Designing a minibinder against Podospora NADH-ubiquinone oxidoreductase

A surface that mixes oily and charged side chains poses a chemical problem: a binder must cover the nonpolar groups without stranding polar ones away from water. This site on NADH-ubiquinone oxidoreductase from Podospora presents such a mixture across helices, strands and loops. All structures and outcomes here are model predictions, and none has been checked by experiment.

The target sequence, possibly one domain of the protein, is: MSGRYAFAKGLKEVRFLFCQTGEHSAATRSFLSRAYPIMKKNNPSTPIMLREAQGTLPKIYARYGLGQEKSQSLEGLSDKQIEDAVTQLVKNETS

The starting 73-residue minibinder is: ILFFFEVIEKARPYLSPEEWDAITKDKNANYVVEFRELPDGILVYHFITGKGREWVLYLDADDNILKIERLRQ

Folding the sequences together gives this model.
């Protein structure tokens, strides 16, 4: 698995939470606009859900099974920092 | 990809006024969206609104609406 955004096999689900118009979510929207097609293409059987809600701060959730879930705020991060945070969560088997 | 409001704006000519209002004017609306691309280049957007309406939108490579499935109203 040499492709960008190759998810760990233990990853069951990814969710992104963000606001449609809020400036605090702009970097998250930018990241998703470029990266979501790649992530889905490279991991077609892993649900990647986008929850768009007015007024919410940007956040990523990763569910690993057996009740394990991690989340991380994306507020205040640049596009690159968001990419690094997402990569860490989606390539993480468990902690 | 297109985010939900971008997709729904392209679908607007095919929606009733009630459907449009229910989607766009609910202050507490949130949306769960999943996107995928089919082998023939058709783009599929699956979304569920916070009130449980469930829709599948099929778009061509130029983001034109090809089909709308209303799974739950």
């Amino acid at each position: 698995m040499s492709g960008r955004y190759a998810f760990a096999k233990g990853l069951k689900e990814v969710r992104f939470l963000f606001c449609q118009t809020g400036e605090h979510s702009a970097a998250t929207r930018s990241f998703l606009s470029r990266a979501y097609p790649i992530m889905k293409k490279n991991n077609p059987s892993t649900p990647i859900m986008l929850r768009e809600a007015q007024g919410t701060l940007p956040k990523i959730y990763a569910r690993y099974g057996l009740g394990q879930e991690k989340s991380q705020s994306l507020e205040g991060l640049s596009d690159k920092q968001i990419e690094d945070a997402v990569t860490q969560l989606v390539k993480n088997e468990t902690s | 990809i297109l985010f939900f409001f971008e997709v729904i704006e392209k679908a607007r000519p095919y929606l009733s006024p009630e459907e449009w209002d229910a989607i766009t004017k609910d202050k507490n609306a949130n949306y769960v969206v999943e996107f995928r691309e089919l082998p023939d280049g058709i783009l599929v957007y699956h979304f569920i609104t916070g009130k449980g309406r469930e829709w599948v939108l099929y778009l061509d490579a130029d983001d034109n609406i090809l089909k709308i499935e209303r799974l739950r109203q």

At the outset, binder Ile1 and Phe3 rest against the target's helical side, Phe4 and Phe5 lie by target Glu52 and Gln20, and the binder's first strand runs along a target strand. Every substitution is in the binder, and each variant is built from and compared with the incumbent, the best design so far.

1. Problem: What does Tyr31→Gly/Ile48→Thr do, in a loop and the second strand respectively? Solution: The variant is predicted to bind more tightly and becomes the incumbent. Tyr31 lay against target Glu52, sharing a backbone hydrogen bond; Gly31 instead bonds through its backbone to target Gln20. The binder shifts, and Val33 now pairs with target Glu52 rather than Leu50. Removing the ring may permit this new register, but the part played by position 48, which has no lasting target contact, cannot be separated.

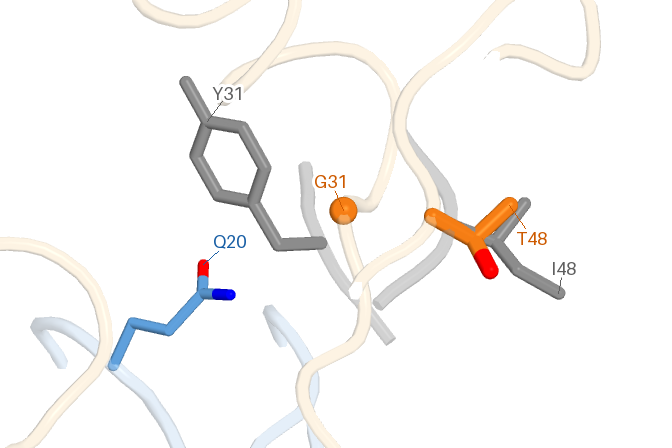
Tyr31→Gly/Ile48→Thr near target Gln20, with the old binder laid onto the new pose; old side chains are gray, new ones orange and target residues blue. The close-ups each come from a single predicted structure, whose polar contacts are dashed; only those that persist from model to model count as bonds in the text.

2. Problem: How does Ile1→Pro/Leu43→Arg, at the N-terminus and in the second strand, compare? Solution: The pair is predicted to be advantageous and is carried forward. Pro1 keeps isoleucine's packing against target Tyr36 and Leu50 but gives up Leu32, while position 43 stays off the interface. Proline's compact ring suits a nonpolar patch, though the contacts do not explain the gain.

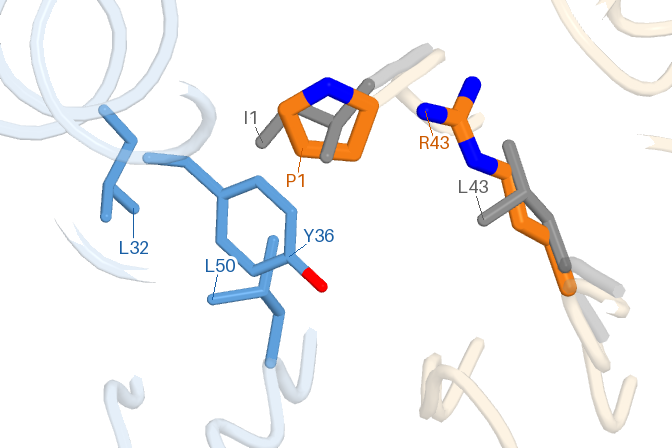
Ile1→Pro/Leu43→Arg, with target Leu32, Tyr36 and Leu50.

3. Problem: What follows from Phe4→Asn/Val33→His, in the first helix and first strand? Solution: This variant is predicted to bind far more weakly. Phe4 packed against target Gln20, and the backbones of both Phe4 and Val33 hydrogen-bonded to target Glu52. The variant has no reliable placement, so either substitution could be responsible.

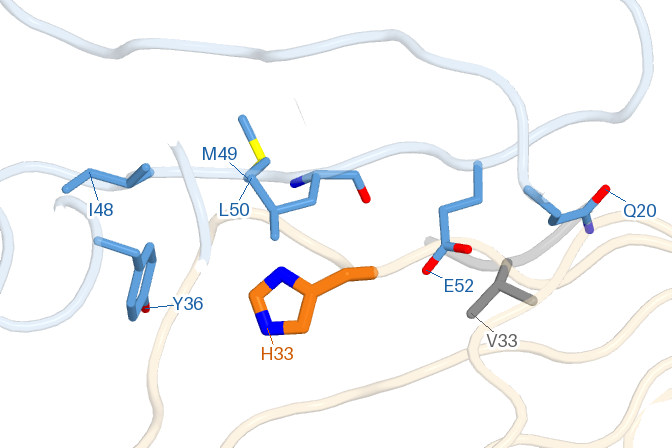
Val33→His laid onto the incumbent's pose, with target Gln20, Tyr36, Ile48, Met49, Leu50 and Glu52.

4. Problem: What happens when Phe4→Asp/Glu34→Lys alters the charges on that helix and strand? Solution: The change is predicted to be severely damaging. Glu34 formed a salt bridge with target Arg51, and the model now cannot settle on a complex. Repulsion is plausible at both positions: Lys34 would face Arg51, and Asp4 would lie near target Glu52.

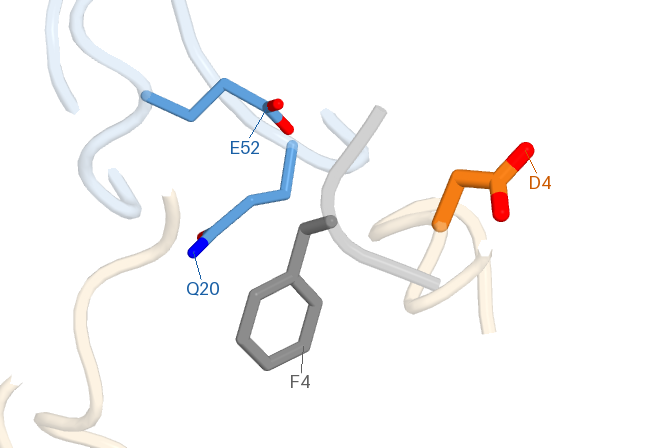
Phe4→Asp laid onto the incumbent's pose, beside target Gln20 and Glu52.

5. Problem: What is the effect of Val33→Gln alone? Solution: The variant is predicted to bind much more weakly. The backbone pairing with target Glu52 disappears, the binder moves, and its Glu37 loses a hydrogen bond to target Tyr36. Glutamine's long, flexible side chain may fit poorly here, showing how a side chain can matter even where the contact is through the backbone.

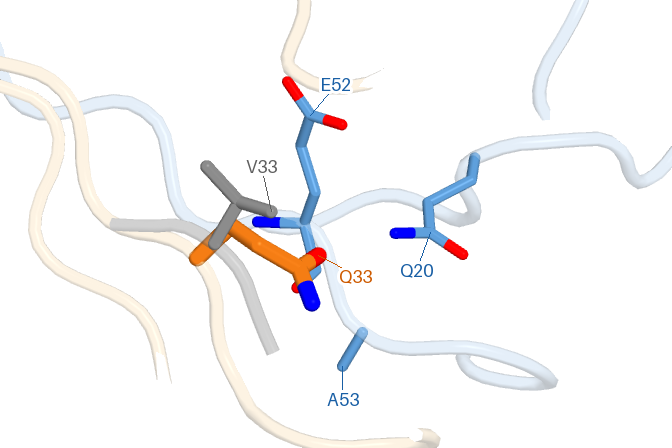
Val33→Gln, with target Gln20, Glu52 and Ala53.

6. Problem: How does the chemically conservative Phe4→Tyr/Glu34→Gln fare? Solution: It is predicted to be highly damaging. No dependable pose remains. Tyrosine adds a hydroxyl to the ring that lay against target Gln20, and glutamine lacks the charge that paired with target Arg51. Either small change might be enough.

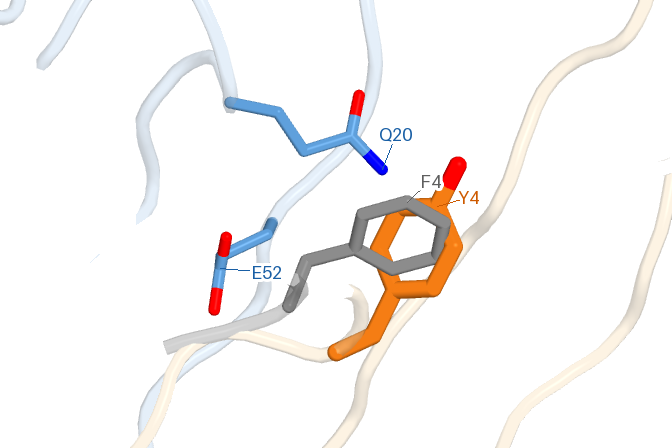
Phe4→Tyr laid onto the incumbent's pose, beside target Gln20 and Glu52.

7. Problem: What does Phe3→Met/Val33→Phe do to the N-terminal loop and first strand? Solution: The variant is predicted to bind more weakly. Phe3 nestled among target Phe18, Arg29, Leu32 and Glu52; Met3 reaches only Phe18 and Glu52. Phe33 preserves the backbone pairing with Glu52 and also packs against it. The loss may therefore come from methionine filling the pocket less fully than a ring.

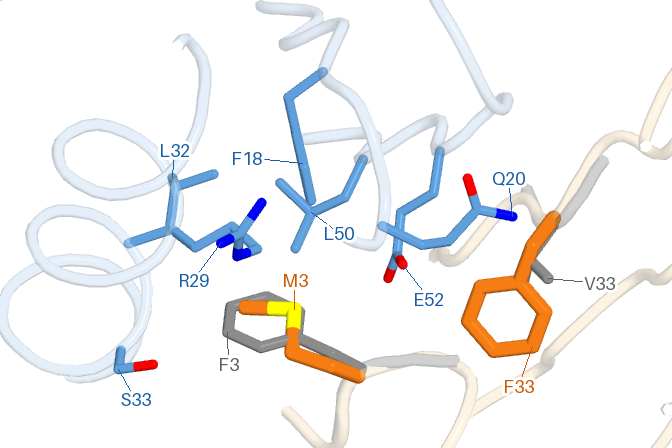
Phe3→Met/Val33→Phe, with target Phe18, Gln20, Arg29, Leu32, Ser33, Leu50 and Glu52.

8. Problem: What comes of Phe3→Tyr/Arg36→Lys, in the same loop and strand? Solution: Together they are predicted to be very damaging. Tyr3 retains target Phe18 and hydrogen-bonds to the backbone of target Ser33, but leaves Arg29, Leu32 and Glu52. Binder position 36 only grazes target Ile48 and Met49 with either residue. Satisfying the hydroxyl may pull the ring out of its seat.

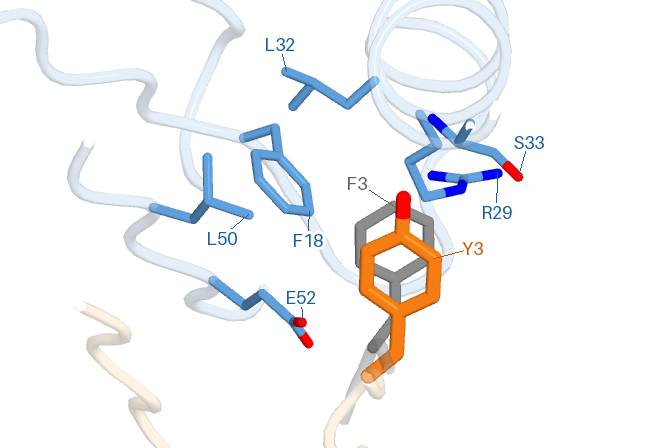
Phe3→Tyr, with target Phe18, Arg29, Leu32, Ser33, Leu50 and Glu52.

9. Problem: And with a different first-strand partner, in Phe3→Tyr/Val32→Leu? Solution: This variant is predicted to bind far more weakly. Binder Val32 had rested on target Arg51, but now the whole pose is uncertain. Tyr3, shared with the previous variant, is the likelier cause, although Leu32 is not tested alone.

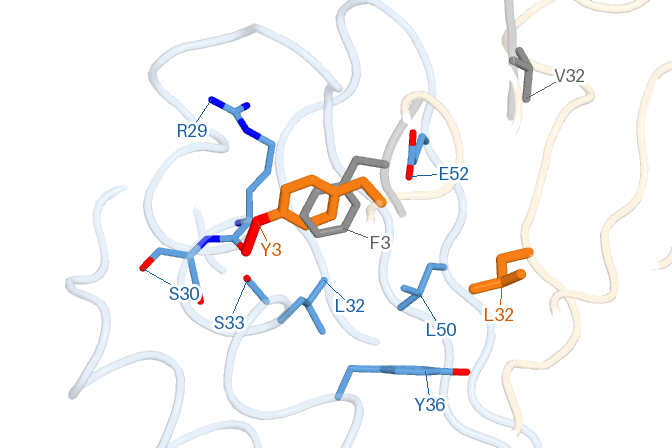
Phe3→Tyr/Val32→Leu, with target Arg29, Ser30, Leu32, Ser33, Tyr36, Leu50 and Glu52.

10. Problem: Further along the first strand, what does Arg36→Lys/Glu37→Phe do? Solution: The pair is predicted to be strongly damaging. Glu37 hydrogen-bonded to target Tyr36 and lay against Lys40; the variant finds no convincing position. Phenylalanine offers neither a side-chain hydrogen bond nor a negative charge, which may explain this, though binder Lys36 could contribute.

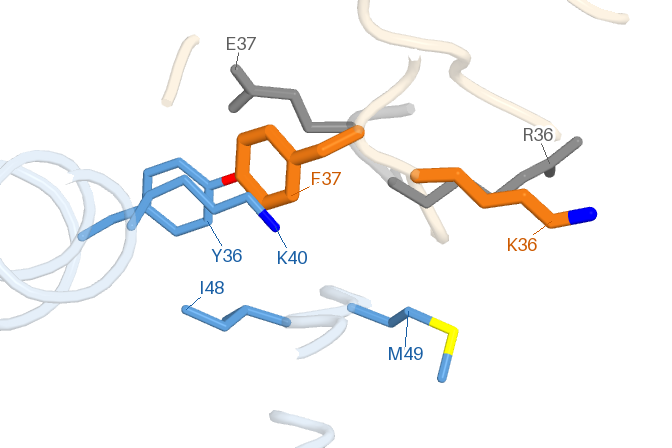
Glu37→Phe/Arg36→Lys laid onto the incumbent's pose, with target Tyr36, Lys40, Ile48 and Met49.

11. Problem: How does the design respond to smaller residues in its first helix and second strand, Phe5→Ala/Arg43→Ser? Solution: They are predicted to be tolerated, with essentially no change, and the incumbent stays. Ala5 loses the ring's packing on target Thr21, and position 43 remains out of contact. The Thr21 contact appears dispensable.

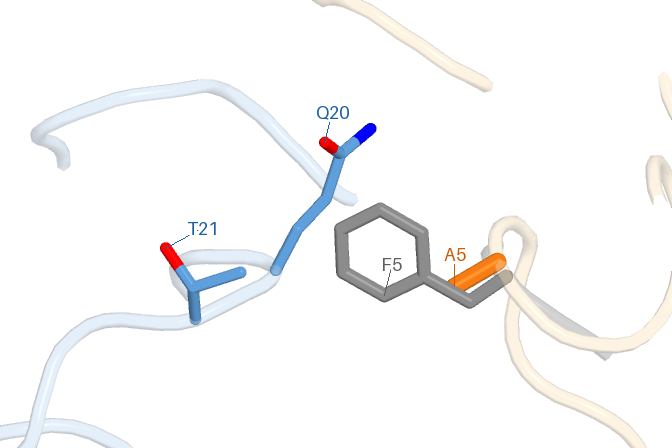
Phe5→Ala, near target Gln20 and Thr21.

12. Problem: What about Phe5→Met/Glu37→Arg? Solution: The variant is predicted to bind much more weakly. It cannot be placed with confidence. Since position 5 accepted alanine, suspicion falls on Arg37, which would replace the acid beside target Tyr36 and Lys40 with a charge that repels the lysine.

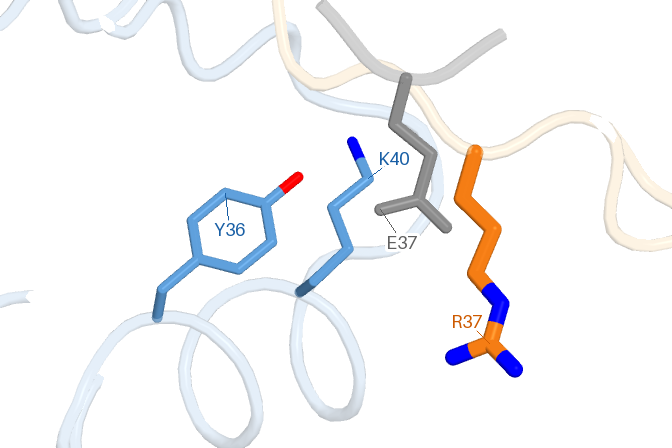
Glu37→Arg, with target Tyr36 and Lys40.

13. Problem: What does Gly31→Pro do in the loop before the first strand? Solution: This substitution is predicted to be advantageous and gives a new incumbent. The backbone hydrogen bond to target Gln20 persists, and binder Phe5 now also packs against Gln20. Proline restricts a backbone that glycine leaves flexible, so it may hold the loop ready for binding.

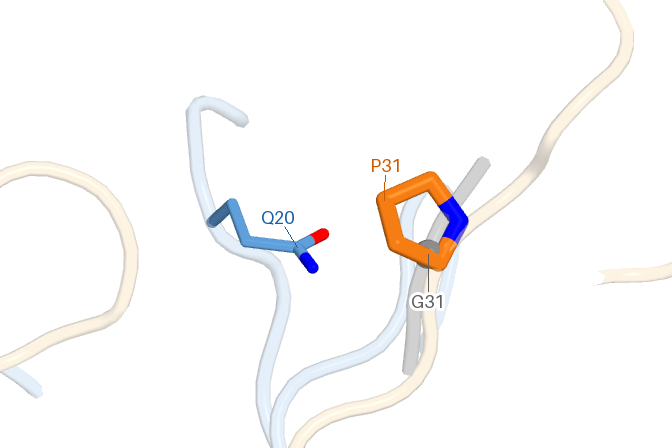
Gly31→Pro, beside target Gln20.

14. Problem: What is the result of Val32→Tyr, next door in the strand? Solution: Tyrosine is predicted to be tolerated, leaving binding about level, and is not adopted. Valine touched target Arg51 and Ala53, whereas tyrosine touches only Ala53. This position seems to have room for a ring without profiting from it.

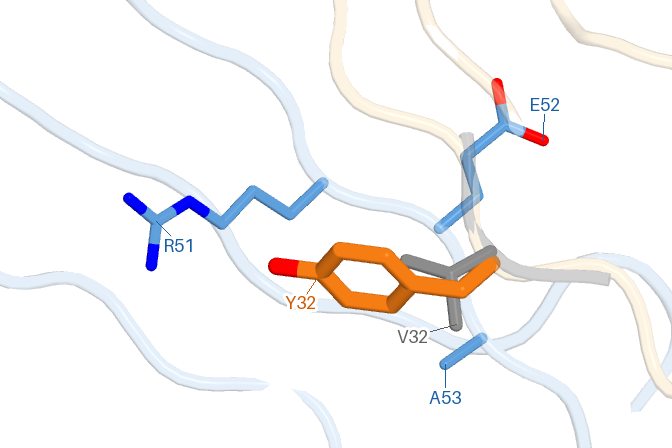
Val32→Tyr, with target Arg51, Glu52 and Ala53.

15. Problem: How does Pro1→Tyr/Val32→Glu perform? Solution: It is predicted to bind far more weakly. Tyr1 keeps target Tyr36 and Leu50, adds Phe18 and hydrogen-bonds to Glu52. Glu32 forms a salt bridge with target Arg51, but binder Glu34 loses its own bridge and packing there. The acids may compete for the arginine, or Tyr1 may crowd the pocket; new contacts alone guarantee nothing.

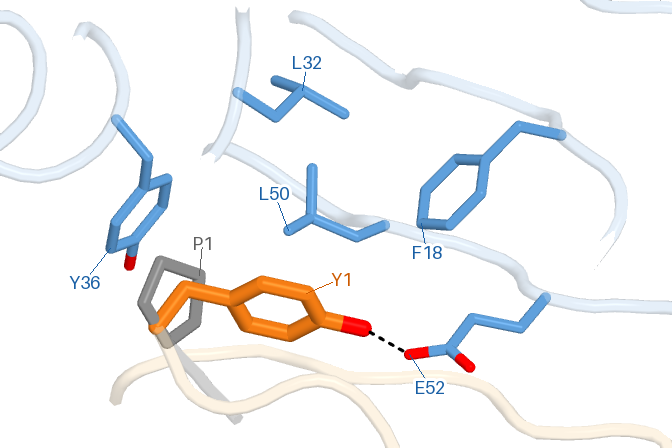
Pro1→Tyr, with target Phe18, Leu32, Tyr36, Leu50 and Glu52.

16. Problem: What happens with Glu34→Met/Phe35→Asp, in the middle of the first strand? Solution: The pair is predicted to be severely damaging. Phe35 covered target Tyr36 and Leu50 and paired with the Leu50 backbone; the variant has no trustworthy pose. Asp35 would put a charge on that nonpolar patch, while Met34 cannot form the salt bridge to target Arg51, so both may hurt.

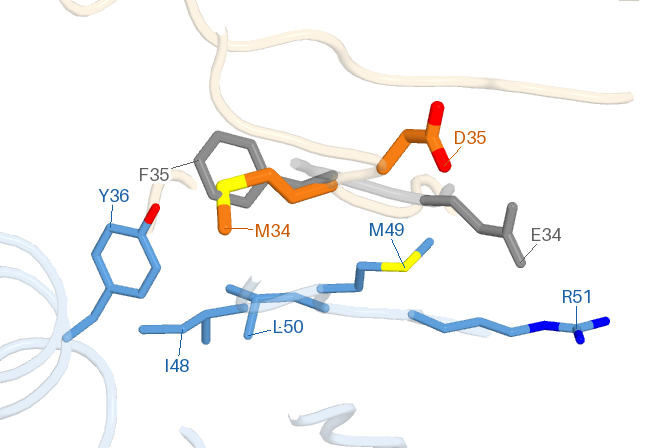
Phe35→Asp/Glu34→Met laid onto the incumbent's pose, with target Tyr36, Ile48, Met49, Leu50 and Arg51.

17. Problem: What does Val33→Asn/Phe47→Ile do, in the first and second strands? Solution: The variant is predicted to bind more tightly and replaces the incumbent. Asn33 keeps the backbone pairing with target Glu52 and adds a side-chain hydrogen bond to it. Being shorter than glutamine, asparagine may place its amide without disturbing the strand. Position 47 has no lasting target contact, but an indirect contribution cannot be excluded.

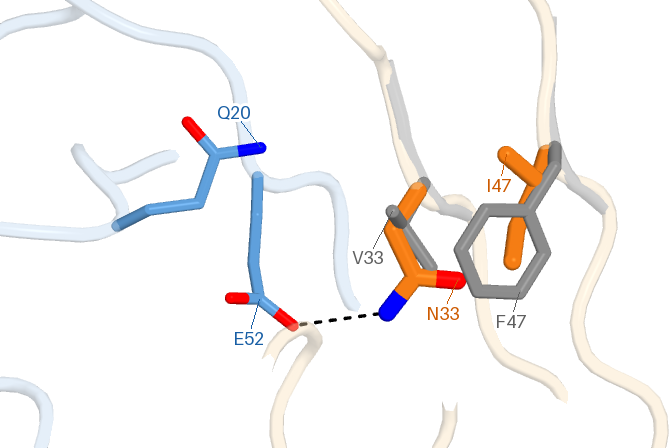
Val33→Asn/Phe47→Ile, near target Gln20 and Glu52.

The best design overall is variant 17, which carries Ile1→Pro/Tyr31→Pro/Val33→Asn/Leu43→Arg/Phe47→Ile/Ile48→Thr relative to the start. Its interface is modelled with confidence, and it is predicted to bind far more tightly than the starting design.

Its sequence is: PLFFFEVIEKARPYLSPEEWDAITKDKNANPVNEFRELPDGIRVYHITTGKGREWVLYLDADDNILKIERLRQ

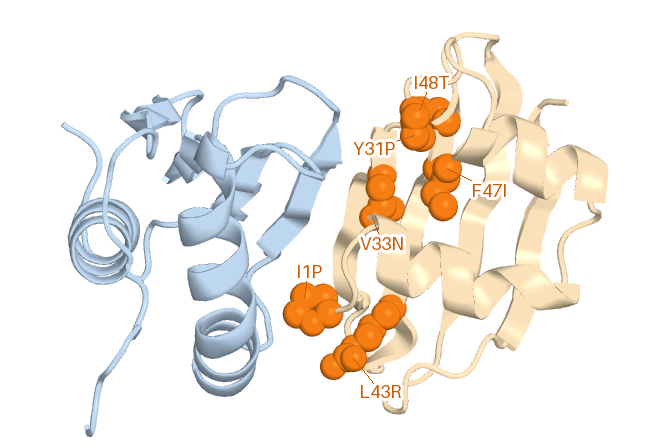
The final complex, with the target pale blue, the binder pale orange and side chains that differ from the start as orange spheres.

For this target, the predictions favor a binder strand that pairs with the backbone of target Leu50 and Glu52, preceded by proline at position 31 beside target Gln20. Along that strand they favor asparagine at 33 for target Glu52, glutamate at 34 for Arg51, phenylalanine at 35 over Tyr36 and Leu50, and glutamate at 37 by Tyr36 and Lys40. At the N-terminus they favor proline at 1, phenylalanine at 3 in the pocket by target Phe18, Arg29 and Leu32, and phenylalanine at 4 against Gln20. Binder positions 5 and 32 look more forgiving.

The predictions argue against glutamine at binder position 33, tyrosine or methionine at 3, polar replacements at 4 or 35, removal of the acid at 34 or 37, and Tyr1 combined with Glu32. Most of these preferences rest on paired substitutions; only the advantage of proline over glycine at 31, the cost of Gln33 and the tolerance of Tyr32 were seen in isolation.